# Fitting a nanobody to an ester cyclase

The nanobody covers a surface of an Actinomycetes ester cyclase where helices rich in hydrophobic side chains meet a few strand residues, a loop bearing an aspartate, and the C-terminal tail. All structures here are computed, and every verdict on binding is a prediction from a modeled interface, not a measurement.

Target sequence: MLATQIHQRQWKAVEKYDWEDMRSLYHPDYIYTDNTGTQFPETDTPVAVMRHLHTAFPDVRFSYQDFHSGKADTVSVVEVVCRGTHLGPLGDIPPTGRTVVSHACHVIEVRDRLIYRERDYFDTLSILRQIGAASGR

Starting nanobody: EVQLVESGGGLVQPGGSLTLSCAASGFTVSNADMAWYRQAPGKKRELVAGVMRNGDTYYMDSVKGRFTISRDNAKNSVYLQMNSLRAEDTAVYYCAASLGPLFTKYYWGQGTLVTVSS

Here is the predicted structure of the unmutated complex.
């Protein structure tokens, strides 16, 4: 299965709240790297992040640019725009009712037909500013 | 075992200054998103200021320019310098740490009381 096909299936699982299908996509030696460069080796980390995102923004919608393959179809990159309303707690920040638009660059590397590495590039301060929790709003 | 211990609270007059400290153990503060929250009696807890593990800081509007969050990796501690204090800053202040991505894996301290009154 090509990396872009696995990547599209991952995002379809996120959209459908199909956490069992999402969990089935990860390699046992998986590592997630977040937007600060911190690595998390637990295979349930990406599911936990997406469940939390749906909790904070229950109406969240995703728009995708093209899925780009590289490295002999072992790498896939997608630009994602996430839109939602802050209607649930984000961490311990109580809901503000404000609309958020977040742009992300999302990268996976596939090994043995499973997601082996995942890197996520997004702007946490932009999210905090849009909900009114950050300076320079 | 993750623990956060706040100190530095007390009684201060309006216009005064106070420094809160948060000593962390069980993790390295540079590997966590650290924040200060406050809760006044009868009010919801609110985010005051934070420092992300990459060093970026943020503040709620009402404290911007008056409060400064800082991190001392050598002492494994986070500080909140509070200047130009007002009566509405009266609250219990809590140190919090998020060890996971996007504000997941949250830990709290016991809180320290700040009272601003004449």
């Amino acid at each position: 299965m090509l990396a872009t096909q696995i990547h599209q299936r991952q995002w379809k699982a996120v959209e459908k709240y199909d956490w069992e299908d999402m969990r089935s996509l990860y390699h046992p030696d998986y590592i997630y790297t977040d937007n600060t460069g911190t690595q998390f080796p637990e295979t349930d980390t990406p599911v936990a992040v997406m469940r939390h995102l749906h909790t904070a923004f229950p109406d969240v919608r995703f728009s995708y640019q093209d899925f780009h393959s590289g490295k002999a179809d072992t790498v896939s990159v997608v630009e994602v725009v996430c839109r939602g309303t802050h209607l649930g707690p984000l961490g311990d920040i109580p809901p503000t009712g404000r609309t958020v638009v977040s742009h992300a660059c999302h990268v996976i590397e596939v090994r043995d037909r499973l997601i082996y590495r995942e890197r996520d590039y997004f702007d946490t301060l932009s999210i905090l500013r849009q909900i009114g929790a950050a300076s320079g709003r | 075992e993750v623990q956060l211990v706040e100190s530095g609270g007390g009684l201060v007059q309006p216009g005064g200054s106070l420094t809160l400290s948060c000593a962390a153990s069980g993790f390295t503060v540079s590997n966590a998103d650290m924040a200060w929250y406050r809760q006044a009696p009868g009010k919801k807890r609110e985010l005051v200021a934070g420092v992300m593990r990459n060093g970026d800081t943020y503040y709620m509007d009402s404290v911007k320019g008056r409060f400064t969050i800082s991190r001392d990796n050598a002492k494994n501690s986070v500080y909140l310098q509070m200047n130009s204090l007002r009566a509405e800053d009266t609250a219990v202040y809590y140190c919090a740490a998020s060890l996971g991505p996007l504000f997941t894996k949250y830990y709290w301290g016991q809180g320290t009381l700040v009272t601003v009154s004449s």

Residues are numbered sequentially along each chain, not by an antibody scheme. At the start, the binder's CDR3 sets P101 against target Y32, D34, F40, T45 and V49, L102 against target V49 and F122, and F103 against target L90, T124 and L128. In CDR2, binder M52, D56 and Y58 gather around target L125, while framework residues cover target D92 and I93.

## The CDR2 and CDR3 footprint

What happens when the starting nanobody takes D56E and L99P? The mutant scores far below the start, and the model cannot place it reliably. Binder D56 originally rests on target L125, while binder L99 only grazes target F40. Glutamate keeps the charge of aspartate, whereas proline restricts the backbone, so a distorted CDR3 is the likelier explanation.

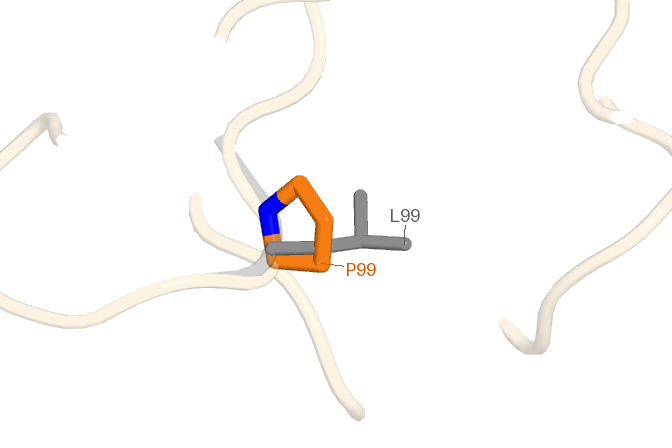
Close-up of L99P, with the old side chain gray and the new one orange; target residues, blue in these views, are too distant to appear here. Here and below, any dashes link polar atoms that lie close in one sampled model; the description keeps to bonds found in a majority of the models.

How do T57M, P101L and F103Y fare together? By the model, this mutant is far less likely to bind than the start. Binder T57 hardly reaches target L125, but binder P101 and F103 lie on largely hydrophobic surface. Leucine may loosen the loop, and tyrosine may push a hydroxyl among nonpolar groups. With no dependable structure, these remain inferences.

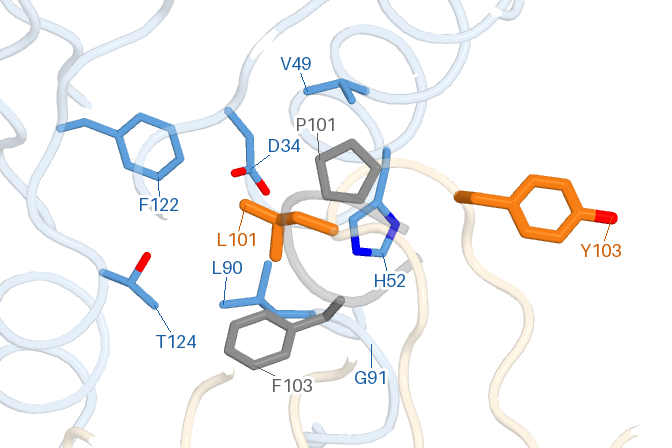
P101L and F103Y overlaid on the earlier design's pose, with target D34, V49, H52, L90, F122 and T124.

Do Y59R, L99H and Y106F alter the prediction? The mutant scores about level with the start, which remains the best design so far. Binder residue 59 shifts its backbone hydrogen bond from target S135 to A134, residue 99 still skims target F40, and residue 106 still leans on target D92. A bond between backbones needs no particular side chain, which may help explain the tolerance in this combination.

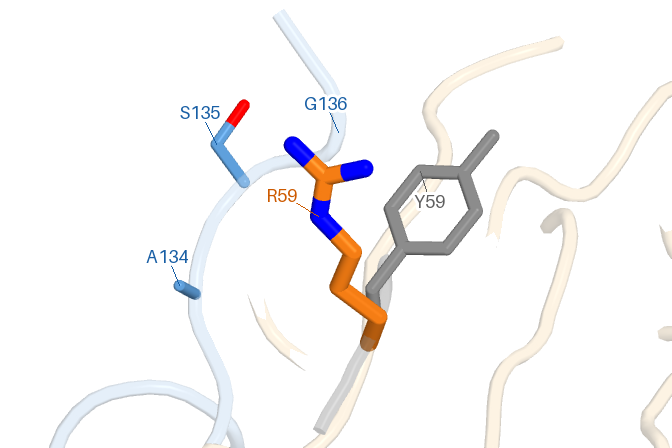
Y59R beside target A134, S135 and G136.

What if Y58F is paired with L102Y? Predicted binding is weaker than for the start, and no trustworthy pose emerges. Before the edits, binder Y58 touches target L125, L128 and A134, and binder L102 fits against target V49 and F122. Tyrosine may be too bulky or polar for the leucine's place, though neither edit is tested alone.

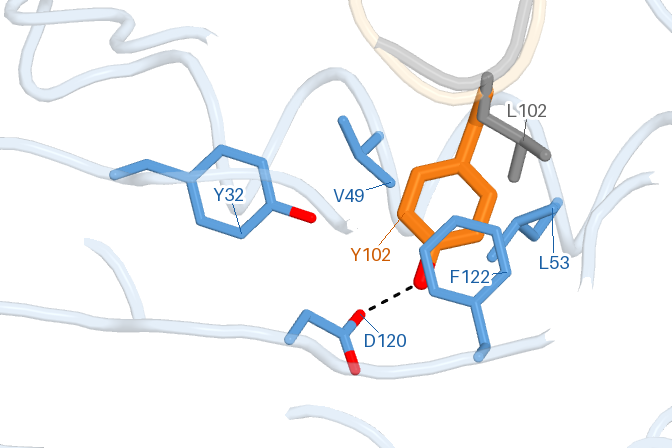
L102Y among target Y32, V49, L53, D120 and F122.

Where do Y58V and Y106D leave the design? The mutant is inferior to the start by the score, and its placement is uncertain. Valine probably cannot cover target L125 and L128 as the binder's tyrosine ring does. Aspartate at binder position 106 would also bring a negative charge toward target D92, so either edit could contribute.

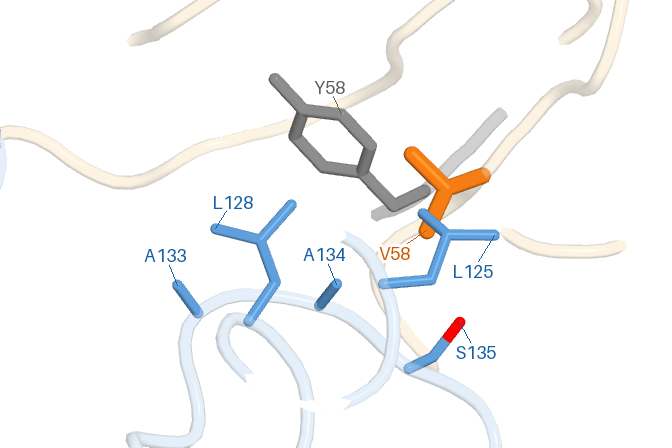
Y58V with target L125, L128, A133, A134 and S135.

## The C-terminal helix and the aspartate loop

What comes of combining M52L with D56E? This mutant scores above the start and becomes the best design so far, so both edits carry forward. Binder L52 keeps methionine's contacts with target T124 and L125 and adds L128, suggesting that the branched side chain suits this helix. Binder E56 stays on target L125, though close to the like charge of target D123. Binder T57 also gains a backbone hydrogen bond with target G136. The gain belongs to the pair of edits.

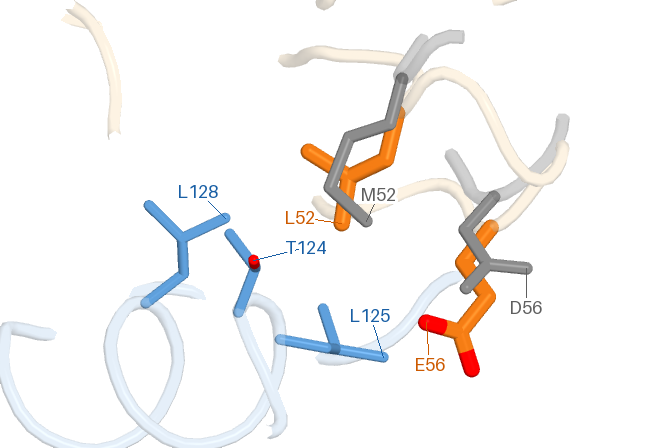
M52L and D56E against target T124, L125 and L128.

How does that design respond to Y58F, T104E and Y106N? Predicted binding is stronger, and all three edits join the best design so far. Binder N106 stays against target D92 and adds a hydrogen bond, as an amide can with a carboxylate. Binder F58 keeps target L128 and A133 but loses L125, and binder E104 meets target H52 as threonine does. The new bond is a plausible cause, but its share is not isolated.

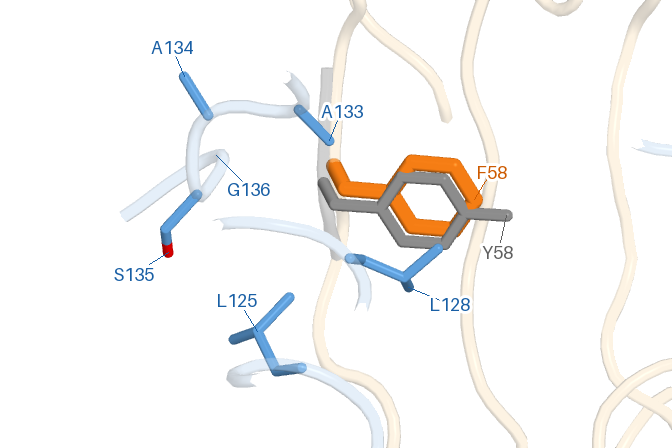
Y58F near target L125, L128 and A133 through G136.

## The hydrophobic patch

What follows from adding Y59R, L99F and F103D? The edits are predicted to destabilize the complex greatly, and they are dropped. In the best design so far, binder F103 nestles among target L90, I93, T124 and L128, while binder Y59 follows the tail and L99 brushes target F40. The mutant has no reliable pose, but exchanging a ring for a charge in nonpolar surroundings is probably costly.

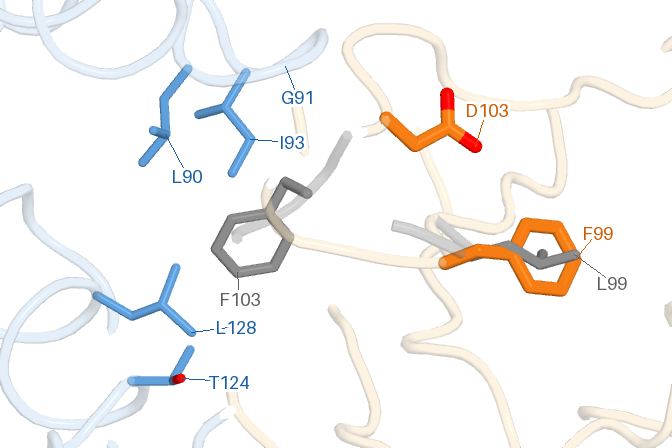
F103D and L99F superimposed on the earlier design's pose, with target L90, G91, I93, T124 and L128.

And if the edits are L52F, G100S and F103G? The mutant falls far below the best design so far in score, with no settled placement. Glycine removes the ring that meets target L90 and I93, while phenylalanine may crowd target T124, L125 and L128. Binder G100 scarcely touches target F40, but serine there could change how the loop turns. Any of these might matter.

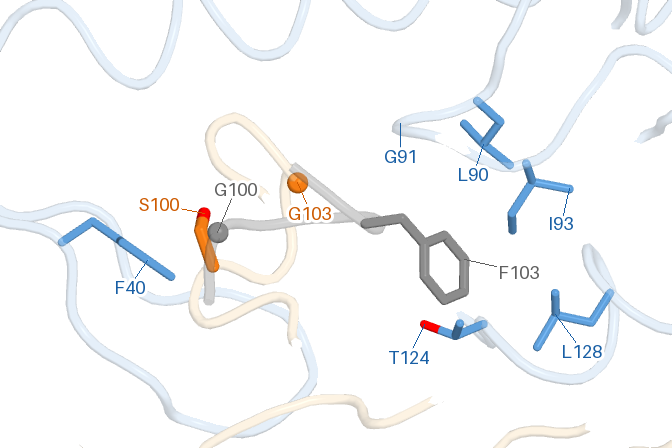
F103G and G100S laid over the earlier design's pose, with target F40, L90, I93, T124 and L128.

What does L52F do alongside T57A? Predicted binding is much weaker than for the best design so far. Binder F52 retains target T124 but loses L125 and L128, so the larger side chain reaches less of the helix. Binder residue 57 loses its backbone hydrogen bond with target G136. Alanine can still form such bonds, so the loss suggests a local shift of CDR2 or the target's tail.

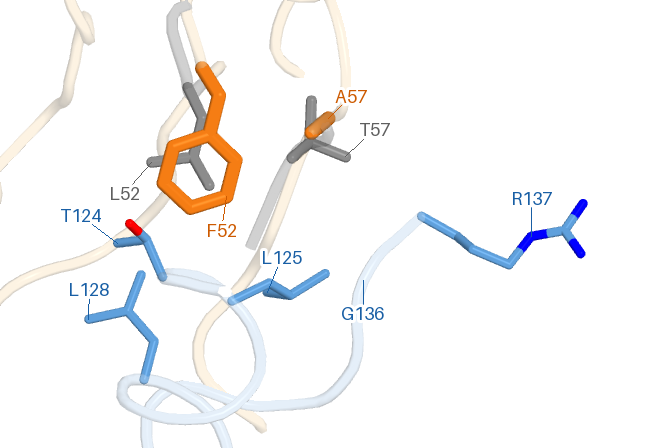
L52F and T57A with target T124, L125, L128, G136 and R137.

How does the interface take two arginines, L102R and N106R? By the model, the mutant is much less likely to bind than the best design so far, and its pose is unresolved. Binder L102 normally lies against target L90 and F122, where a long, charged side chain would probably fit poorly. Arginine at binder position 106 could in principle pair with target D92, but it replaces an asparagine already bonded there.

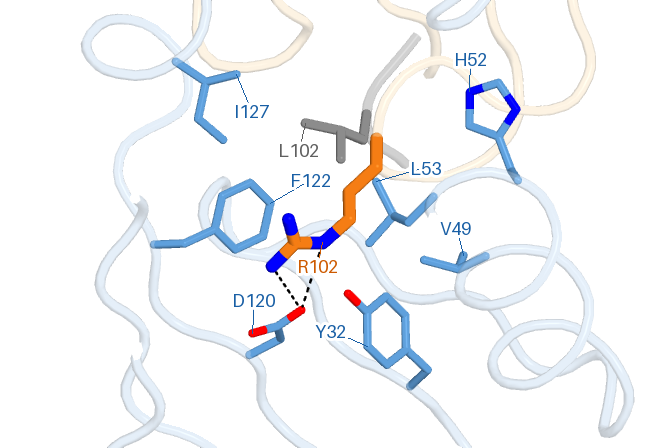
L102R surrounded by target Y32, V49, H52, L53, D120, F122 and I127.

What is the effect of L99Y with F103H? The mutant is far inferior by the score to the best design so far. Binder Y99 now presses on target F40 and hydrogen bonds to target E42, but binder H103 leaves the hydrophobic patch and merely grazes target G91. The nanobody shifts, and its Y37 and L47 lose their hold on the target's aspartate loop. The new contacts apparently cannot make up for those lost.

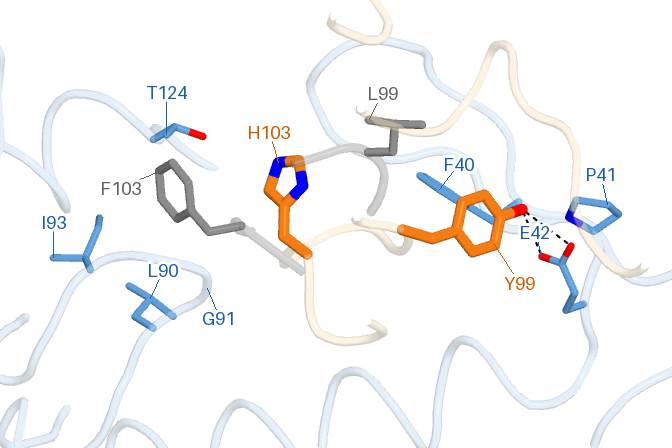
F103H and L99Y with target F40, E42, L90, G91, I93 and T124.

## The target's tail and its neighbors

Where do E56L and Y59K land? The mutant scores below the best design so far and is set aside. Although more hydrophobic than glutamate, binder L56 makes only faint contact with target L125. Binder K59 keeps the backbone bond to target A134 but loses the tyrosine's contact with target G136, and binder K64 loses its hydrogen bond to target S135. A looser grip on the helix and tail may explain the result.

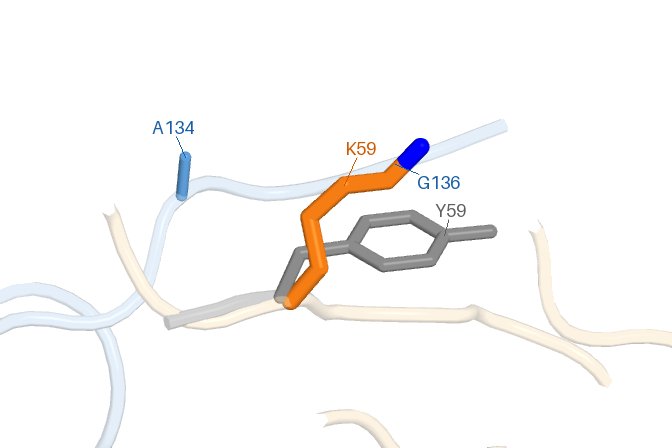
Y59K next to target A134 and G136.

What about F58Y together with E104S? These edits are predicted to stabilize the complex, and both are kept in a new best design so far. Binder residue 58 still meets target L128 and A133, and binder residue 104 still meets target H52. The contacts do not explain the gain.

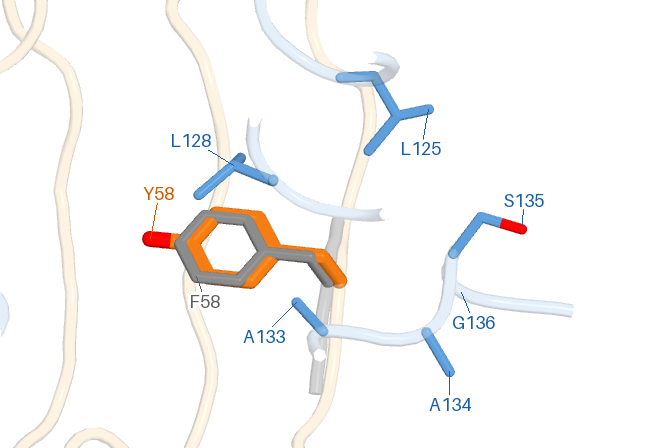
F58Y alongside target L125, L128 and A133 through G136.

How do Y58L and Y59F compare with that design? The mutant scores far below it, and neither edit is kept. Binder L58 holds target L128 but trades A133 for A134, while binder F59 moves its backbone bond from target A134 to S135. Binder L52 loses target L128, and binder T57 loses its bond to target G136. The tail seems to slip along CDR2, perhaps because position 58 lacks a ring.

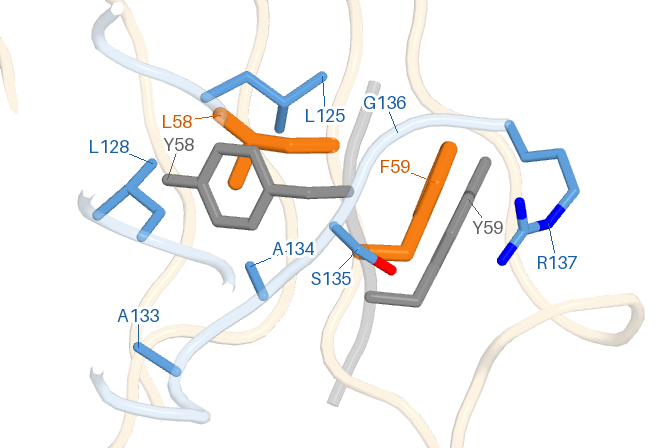
Y58L and Y59F with target L125, L128 and A133 through R137.

## The whole interface

The best design overall carries M52L, D56E, T104S and Y106N, and its predicted binding is far stronger than the start's. In its confidently modeled interface, binder R53 also forms a salt bridge with target D34.

Its sequence: EVQLVESGGGLVQPGGSLTLSCAASGFTVSNADMAWYRQAPGKKRELVAGVLRNGETYYMDSVKGRFTISRDNAKNSVYLQMNSLRAEDTAVYYCAASLGPLFSKNYWGQGTLVTVSS

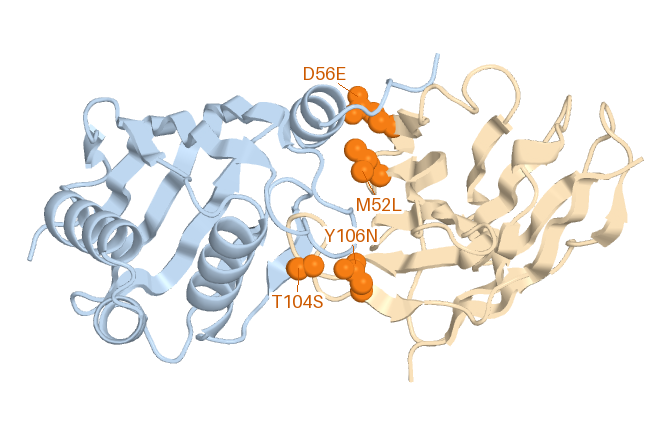
The whole final complex, with the target pale blue, the binder pale orange and side chains that differ from the start as orange spheres.

The predictions favor a hydrophobic CDR3 tip, with binder P101 on target Y32, F40 and V49, binder L102 on target L90 and F122, and binder F103 among target L90, I93, T124 and L128. In CDR2, they favor leucine at 52 and an aromatic ring at 58 against target L128, with binder T57 and Y59 bonding backbone to backbone with the tail. Around target D92, the preferred design offers hydrogen bond donors, binder N106 and W108.

Because the edits come in groups, advice on single positions is inferred. Still, the predictions argue against charged, polar or tiny replacements in the binder's CDR3 tip, proline at 99, phenylalanine at 52, and aliphatic side chains at 58.